Side-chain changes in a nanobody against acylphosphatase

The target is acylphosphatase: MPRLHLRIRGHVQGVFFRVSAVEQALDLRLTGWVRNRNDGSIEIVAEGPEDSLAALRAWCEHGPPGADVQGIEESEDAPTGKFEDFTVRSNV

The starting nanobody, numbered sequentially along its chain, is: EVQLVESGGGLVQPGRSLTLSCAASGFPVSTNPMGWYRQAPGKQRELVAAIVSRGILYADSVKGRFTISRDNAKNSIYLQMNSLRPEDTALYYCAATVPALNELYWGQGTQVTVSS

Folding the sequences together gives this model.
């Protein structure tokens, strides 16, 4: 199953990023999660079809209005697990 | 012109309840992500609750105590705050993302103070 693991840096917290990411992922029929990290970044893990993952990745380059995305790191070591929904996880 | 107008804040004792209201104009609440953020003095602004077309999200610190709702006929959202604690003291902002306008909108904020 294809998956995507992103760390998104910039002015990305406090601007609806997590809730907007949930809506984008659900519209794309993706499962996974999003959370804020204590270093100011946002972390996303998503699973689903490759074209849906590419669309989510592309959306993250800009984020919702008010966000200022300054960098995205993509990891090939996604956390393990199969997801049934797309949710917000507790901050770390 | 987009406006978000909060009301319902005030000074209350711990354990009591408040209901915040946010009246929106210039866009429909039914089809746009909306929610409540709060900011205490010296703290970062944090999400409290959000309502999107596909669901509702709550911050862990308010789950089970706060409820967000939407009234499409009044073009408004609400935040029912039960079992209030001193740490809930903050300026509460209504916010909306309106993707068709490529804009993030904020209200002026309504103060909630929980003090014995």
């Amino acid at each position: 199953m294809p998956r995507l693991h992103l760390r998104i840096r910039g002015h990305v917290q406090g601007v609806f990023f997590r809730v907007s990411a949930v809506e984008q992922a659900l519209d794309l029929r993706l499962t996974g999660w999003v959370r804020n990290r204590n270093d100011g970044s946002i972390e996303i893990v998503a699973e689903g079809p490759e074209d849906s993952l590419a669309a989510l990745r592309a959306w993250c380059e800009h984020g919702p209005p008010g966000a200022d995305v300054q960098g995205i790191e993509e990891s090939e070591d996604a956390p393990t697990g199969k997801f049934e929904d797309f949710t917000v996880r507790s901050n770390v | 012109e987009v406006q978000l107008v909060e009301s319902g804040g005030g000074l209350v004792q711990p354990g009591r309840s408040l209901t915040l209201s946010c009246a929106a104009s210039g866009f429909p609440v039914s089809t746009n992500p909306m929610g409540w953020y709060r900011q205490a003095p010296g703290k970062q602004r944090e999400l409290v609750a959000a309502i999107v077309s596909r669901g509702i999200l709550y911050a862990d610190s308010v789950k089970g105590r706060f409820t967000i709702s939407r009234d499409n006929a009044k073009n408004s959202i609400y935040l029912q705050m039960n079992s209030l604690r001193p740490e809930d003291t903050a300026l509460y902002y209504c916010a909306a993302t309106v993707p068709a306008l490529n804009e993030l909108y904020w209200g002026q904020g309504t103060q909630v103070t929980v003090s014995s």

None of these binders has been made or tested; their structures and binding effects are all predictions.

The binder's G35, in CDR1, lies just within reach of the target's F16. Is binding tighter or looser after G35L? Looser, by prediction, so the starting design remains the current lead. The mutant has no reliable bound pose, and a plausible reason is that leucine needs room that only a tiny residue leaves free.

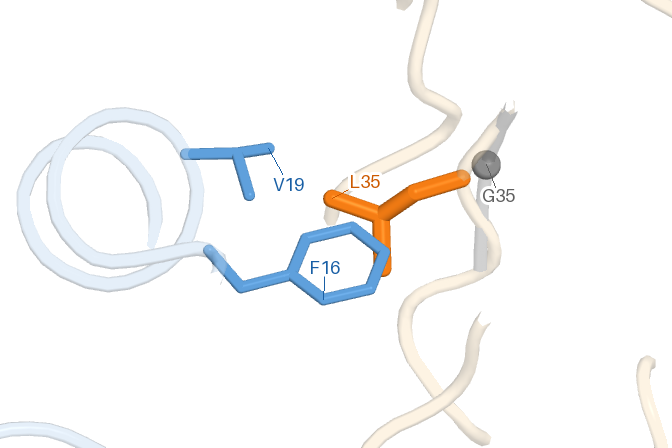
G35L overlaid on the earlier pose near target F16 and V19, with the old residue gray, the new one orange and target residues blue. Each close-up shows one of several predicted models, with close polar atoms joined by dashes; a bond that most other predictions lack is treated as absent in the text.

E103, in the binder's CDR3, grazes target P65. What should the charge reversal E103R do to complex formation? It is predicted to leave it about the same, and is not kept. Arginine also only grazes P65, suggesting that charge matters little here.

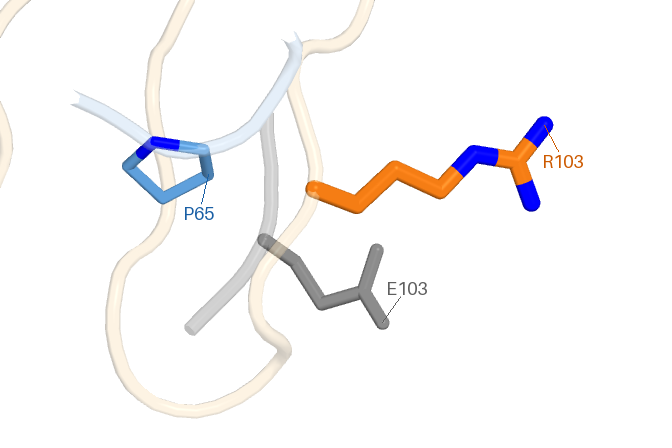
E103R beside target P65.

The binder's A50, in CDR2, rests against target V19. How does A50M look for binding? Poor; modelled binding deteriorates, and alanine stays. The mutant cannot be placed on the target with confidence, perhaps because methionine is too long for the space.

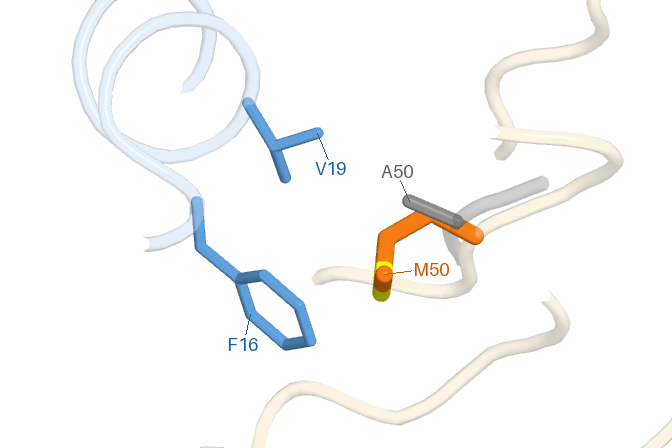
A50M with target F16 and V19.

N102 in CDR3 makes faint contact with target P65. Relative to the current lead, is the N102D mutant a tighter or a looser binder? Neither; predicted affinity roughly matches, so asparagine stays. Aspartate makes the same faint contact, and its charge seems to find no partner.

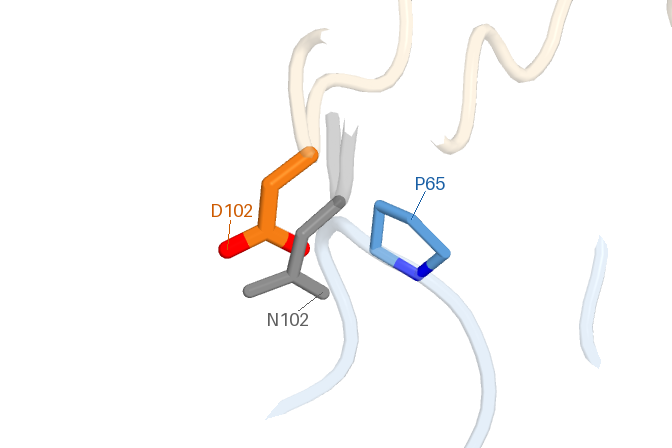
N102D beside target P65.

L57 in CDR2 lies against target V19 and V88. Does L57V make this a weaker binder? Not weaker, just about equivalent in the prediction, and the current lead stands. The shorter valine keeps V88 but lets go of V19, which the binder's L47 now meets, possibly in compensation.

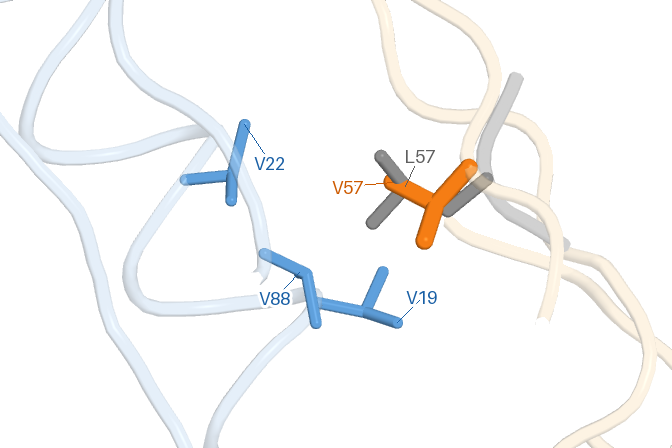
L57V with target V19, V22 and V88.

P33 in CDR1 only brushes target E23. What does P33V do to the strength of the complex? It is predicted to strengthen it, and this mutant becomes the current lead. V33 settles against target F16, as do the binder's L47 and A50, while its R54 gains contact with target E23. The gain probably comes from a fuller hydrophobic enclosure of the F16 ring.

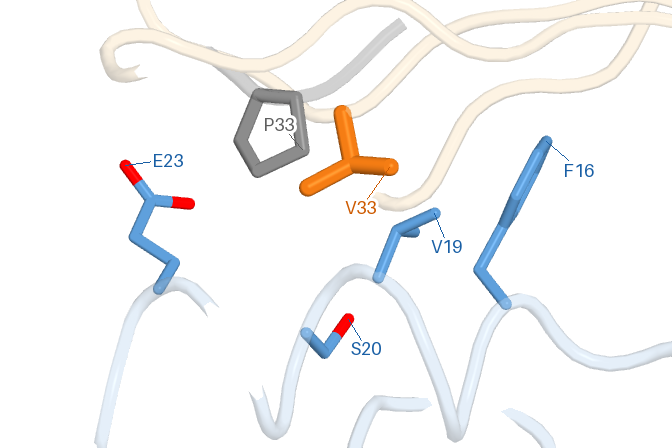
P33V with target F16, V19, S20 and E23.

R54 in CDR2 lies along target E23, L26 and D27, forming a salt bridge with D27. Tighter or looser binding after R54N? Neither, really, as computed, so the change is set aside. Asparagine holds no steady contact with the target, which suggests that the salt bridge is worth little, as is common for ion pairs exposed to water.

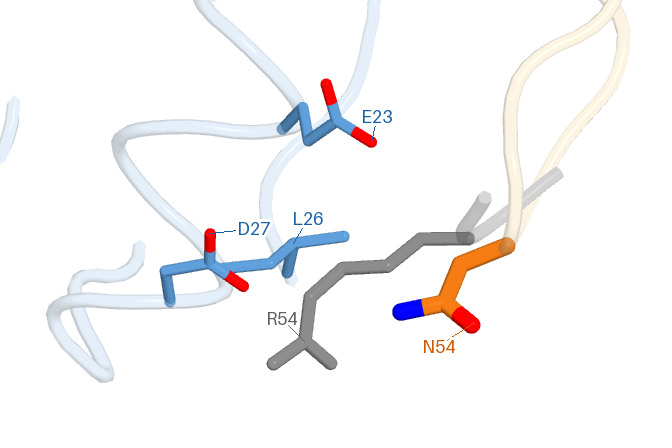
R54N with target E23, L26 and D27.

In the current lead, the binder's A50 touches both F16 and V19 of the target. What outcome would you predict for A50I? Complex formation is predicted to be strongly disfavoured, and the change is dropped. No dependable pose emerges; the bulky, branched isoleucine likely crowds the residues that alanine fits against.

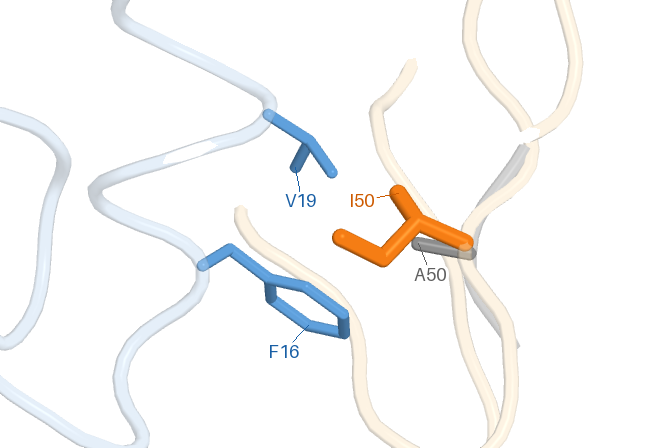
A50I overlaid on the earlier pose, with target F16 and V19.

R54S replaces the CDR2 arginine that pairs with target D27 and touches E23 and L26. How does it look for binding? Unremarkable, with predicted binding essentially unchanged, so arginine stays. Serine merely skims E23 and L26, again implying that the long, charged side chain is dispensable.

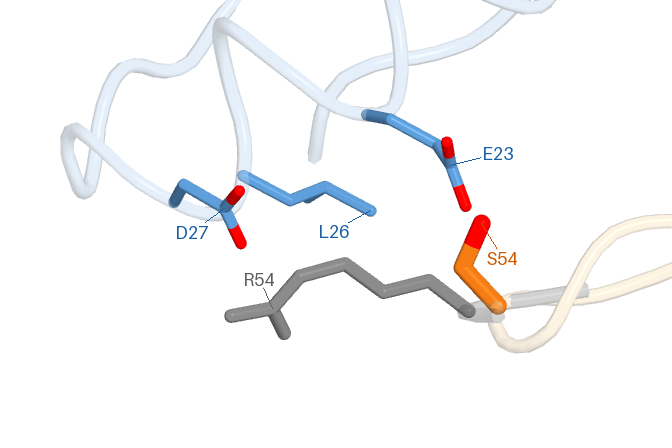
R54S with target E23, L26 and D27.

S53 in CDR2 forms a hydrogen bond with target E23. Is the S53G mutant tighter or looser than the current lead? Looser, in the prediction, and it is not kept. Glycine hardly reaches E23, and the binder's framework Y37 loses its contact with target G14 and its hydrogen bond to the F16 backbone. Binder R54 gains a hydrogen bond to the target's L26 backbone and binder L57 meets target R18, but these apparently cannot offset the losses or a more flexible loop.

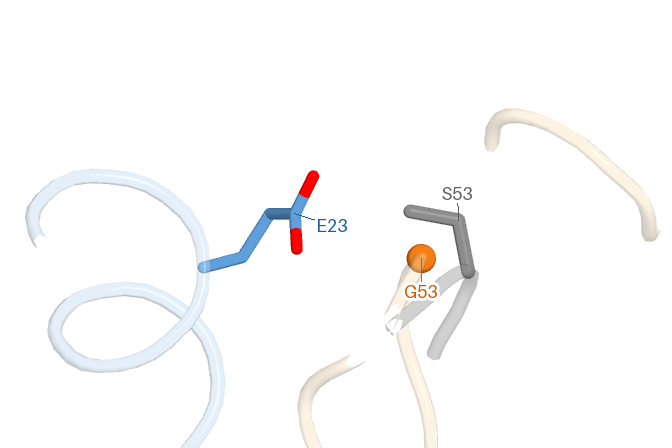
S53G beside target E23.

G35R puts arginine in place of the CDR1 glycine that lightly touches target F16. Does it make a weaker binder? Yes, a far weaker one by prediction, so glycine stays. No trustworthy pose is found. As with leucine, bulk is the likely problem, perhaps compounded by burying a charge beside an aromatic ring.

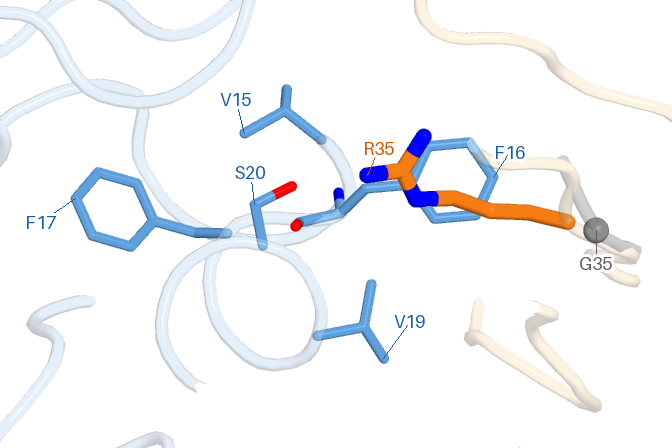
G35R overlaid on the earlier pose, with target V15, F16, F17, V19 and S20.

L104 in CDR3 covers target V15, F16 and G66. What does L104V do to the strength of the complex? It weakens the modelled complex, and leucine is retained. Valine still meets V15 and F16 but falls short of G66, so leucine's extra length appears to help span these target loops.

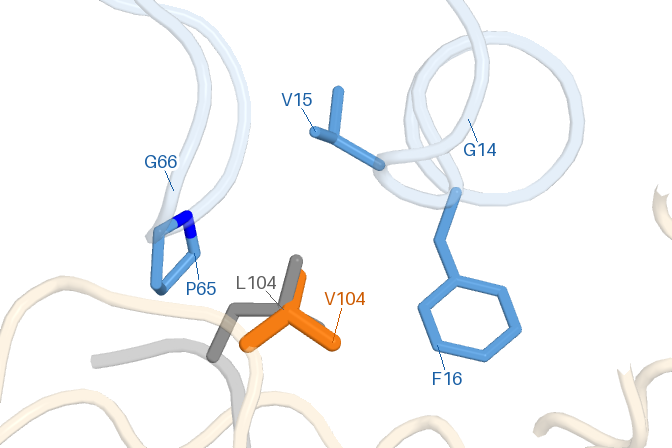
L104V with target G14, V15, F16, P65 and G66.

R54T exchanges the CDR2 arginine lying across target E23, L26 and D27 for a short, branched residue. Tighter or looser? Neither, according to the prediction, and the current lead is unchanged. Threonine keeps only the E23 contact, and the salt bridge once more seems to go unmissed.

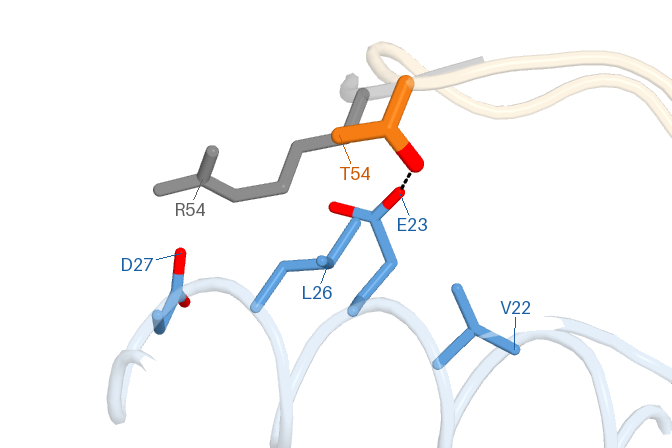
R54T with target V22, E23, L26 and D27.

The binder's L57 still bridges target V19 and V88. What would you expect of its isomer, in L57I? Complex formation is predicted to be practically unaffected, so leucine stays. Isoleucine holds V19 and trades V88 for target V22, while binder R54 slips off target E23. One hydrophobic contact seems about as good as another here.

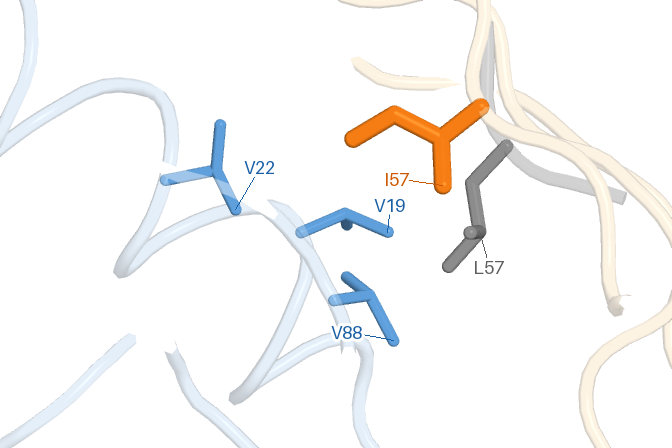
L57I with target V19, V22 and V88.

T97 in CDR3 sits against target F16 and P65. How does T97V, which swaps a hydroxyl for a methyl, look for binding? Poor; computed binding declines, and threonine stays. Valine keeps F16 but loses P65, and the binder's A50, V52 and R54 lose their packing with target F16, V19 and E23, respectively. Binder R54 gains a hydrogen bond to the target's L26 backbone and binder L57 reaches target V22, so the nanobody may have shifted into a less snug seat.

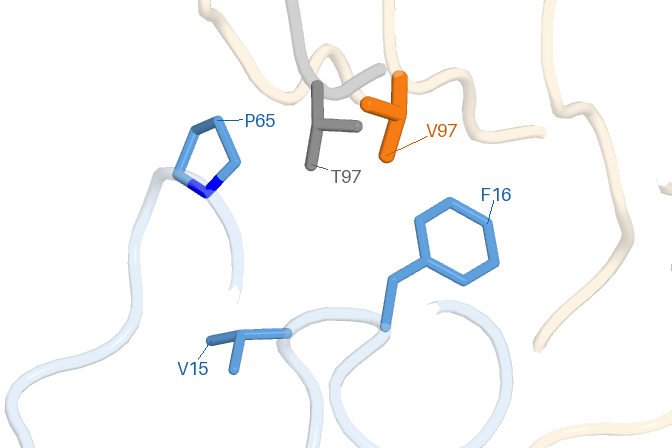
T97V with target V15, F16 and P65.

A50G removes the CDR2 methyl group that touches target F16 and V19. Is this mutant tighter or looser than the current lead? It is predicted to be looser, and is discarded. Glycine scarcely contacts V19, although binder L47 picks that residue up, and binder R54 loses target E23. Together with methionine and isoleucine, this points to a space about the size of a methyl group.

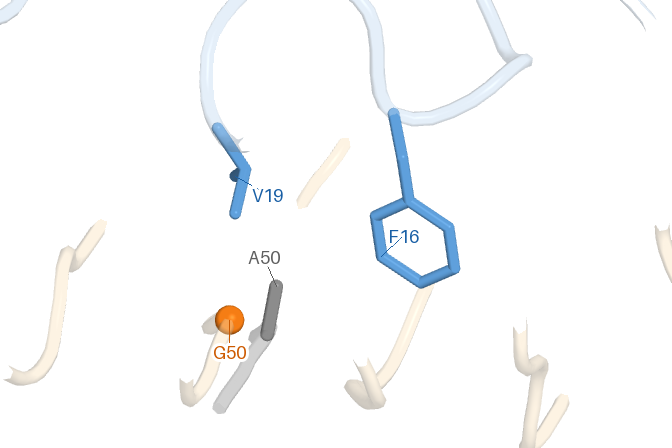
A50G with target F16 and V19.

G35M brings a flexible, uncharged side chain to the CDR1 position that just brushes target F16. Is the result a weaker binder? Yes, much weaker as modelled, and glycine is kept. Again there is no convincing pose. Since leucine, arginine and methionine all fare badly, size is the likeliest common cause.

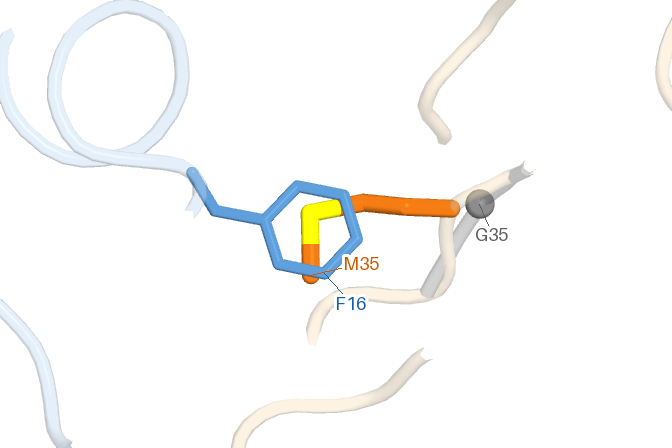
G35M overlaid on the earlier pose, with target F16.

P99 in CDR3 makes only glancing contact with target P65. What does P99Y do to the strength of the complex? It strengthens the predicted complex, and joins P33V in the current lead. The tyrosine has no persistent contact with the target, so the contacts do not explain the gain. Replacing proline may let the loop take a more suitable shape.

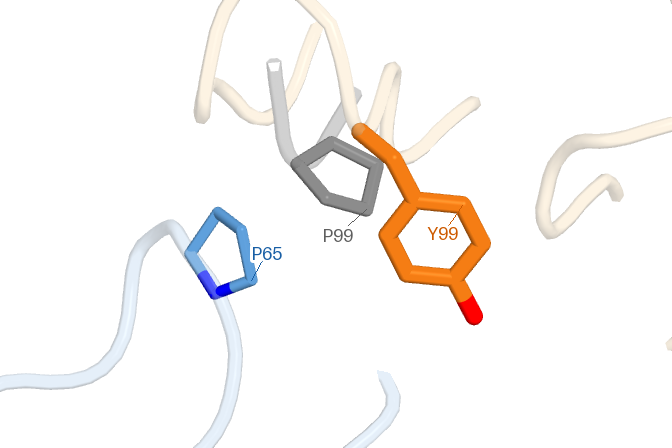
P99Y beside target P65.

G55 in CDR2 has no lasting contact with the target. Tighter or looser binding after G55I? Tighter, by prediction, and the change is carried forward. Isoleucine nestles against V22, E23 and L26 on the target's helix, probably burying nonpolar surface that glycine leaves open. Binder Y99 now hydrogen-bonds to target E23 and leans on P65, which may also help. Meanwhile binder V52 leaves target V19, and target E23 loses its hydrogen bond from binder S53 and its contact with R54.

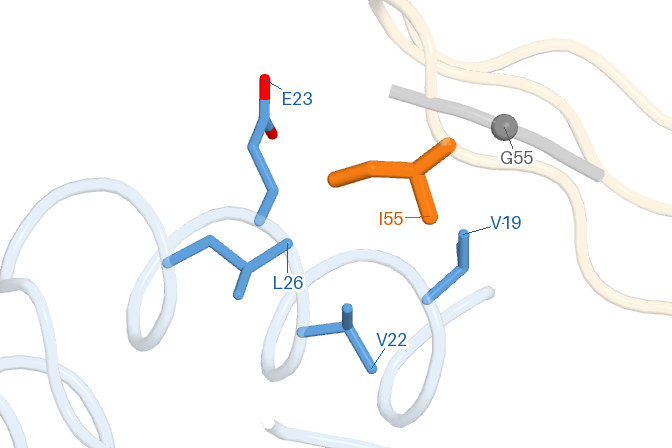
G55I with target V19, V22, E23 and L26.

The best design overall combines P33V, G55I and P99Y. It has a confidently modelled interface and is predicted to bind far better than the start.

Its sequence is: EVQLVESGGGLVQPGRSLTLSCAASGFPVSTNVMGWYRQAPGKQRELVAAIVSRIILYADSVKGRFTISRDNAKNSIYLQMNSLRPEDTALYYCAATVYALNELYWGQGTQVTVSS

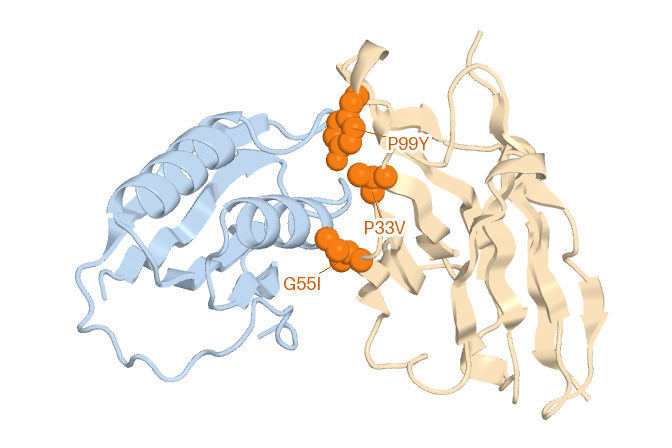
The whole final complex, with the target pale blue, the binder pale orange and the side chains that differ from the start as orange spheres.

The predictions favour a binder that encloses the target's F16 closely. The binder's V33, Y37, L47, A50, A95 and L104 surround that residue, and Y37 also hydrogen-bonds to its backbone. Fit matters in this region: among the residues compared, the preferred ones are valine at binder position 33, glycine at 35, alanine at 50, threonine at 97 and leucine at 104.

Further out, the predictions favour isoleucine at 55 against the target's helix, and tyrosine over proline at 99, between target E23 and P65. Binder position 57 accepts leucine, valine or isoleucine, while the charge changes at 54, 102 and 103 make little computed difference. The changes to avoid, on these predictions, are adding bulk at 35 or 50, trimming 50 or 53 to glycine, shortening 104, and replacing the hydroxyl at 97 with a methyl.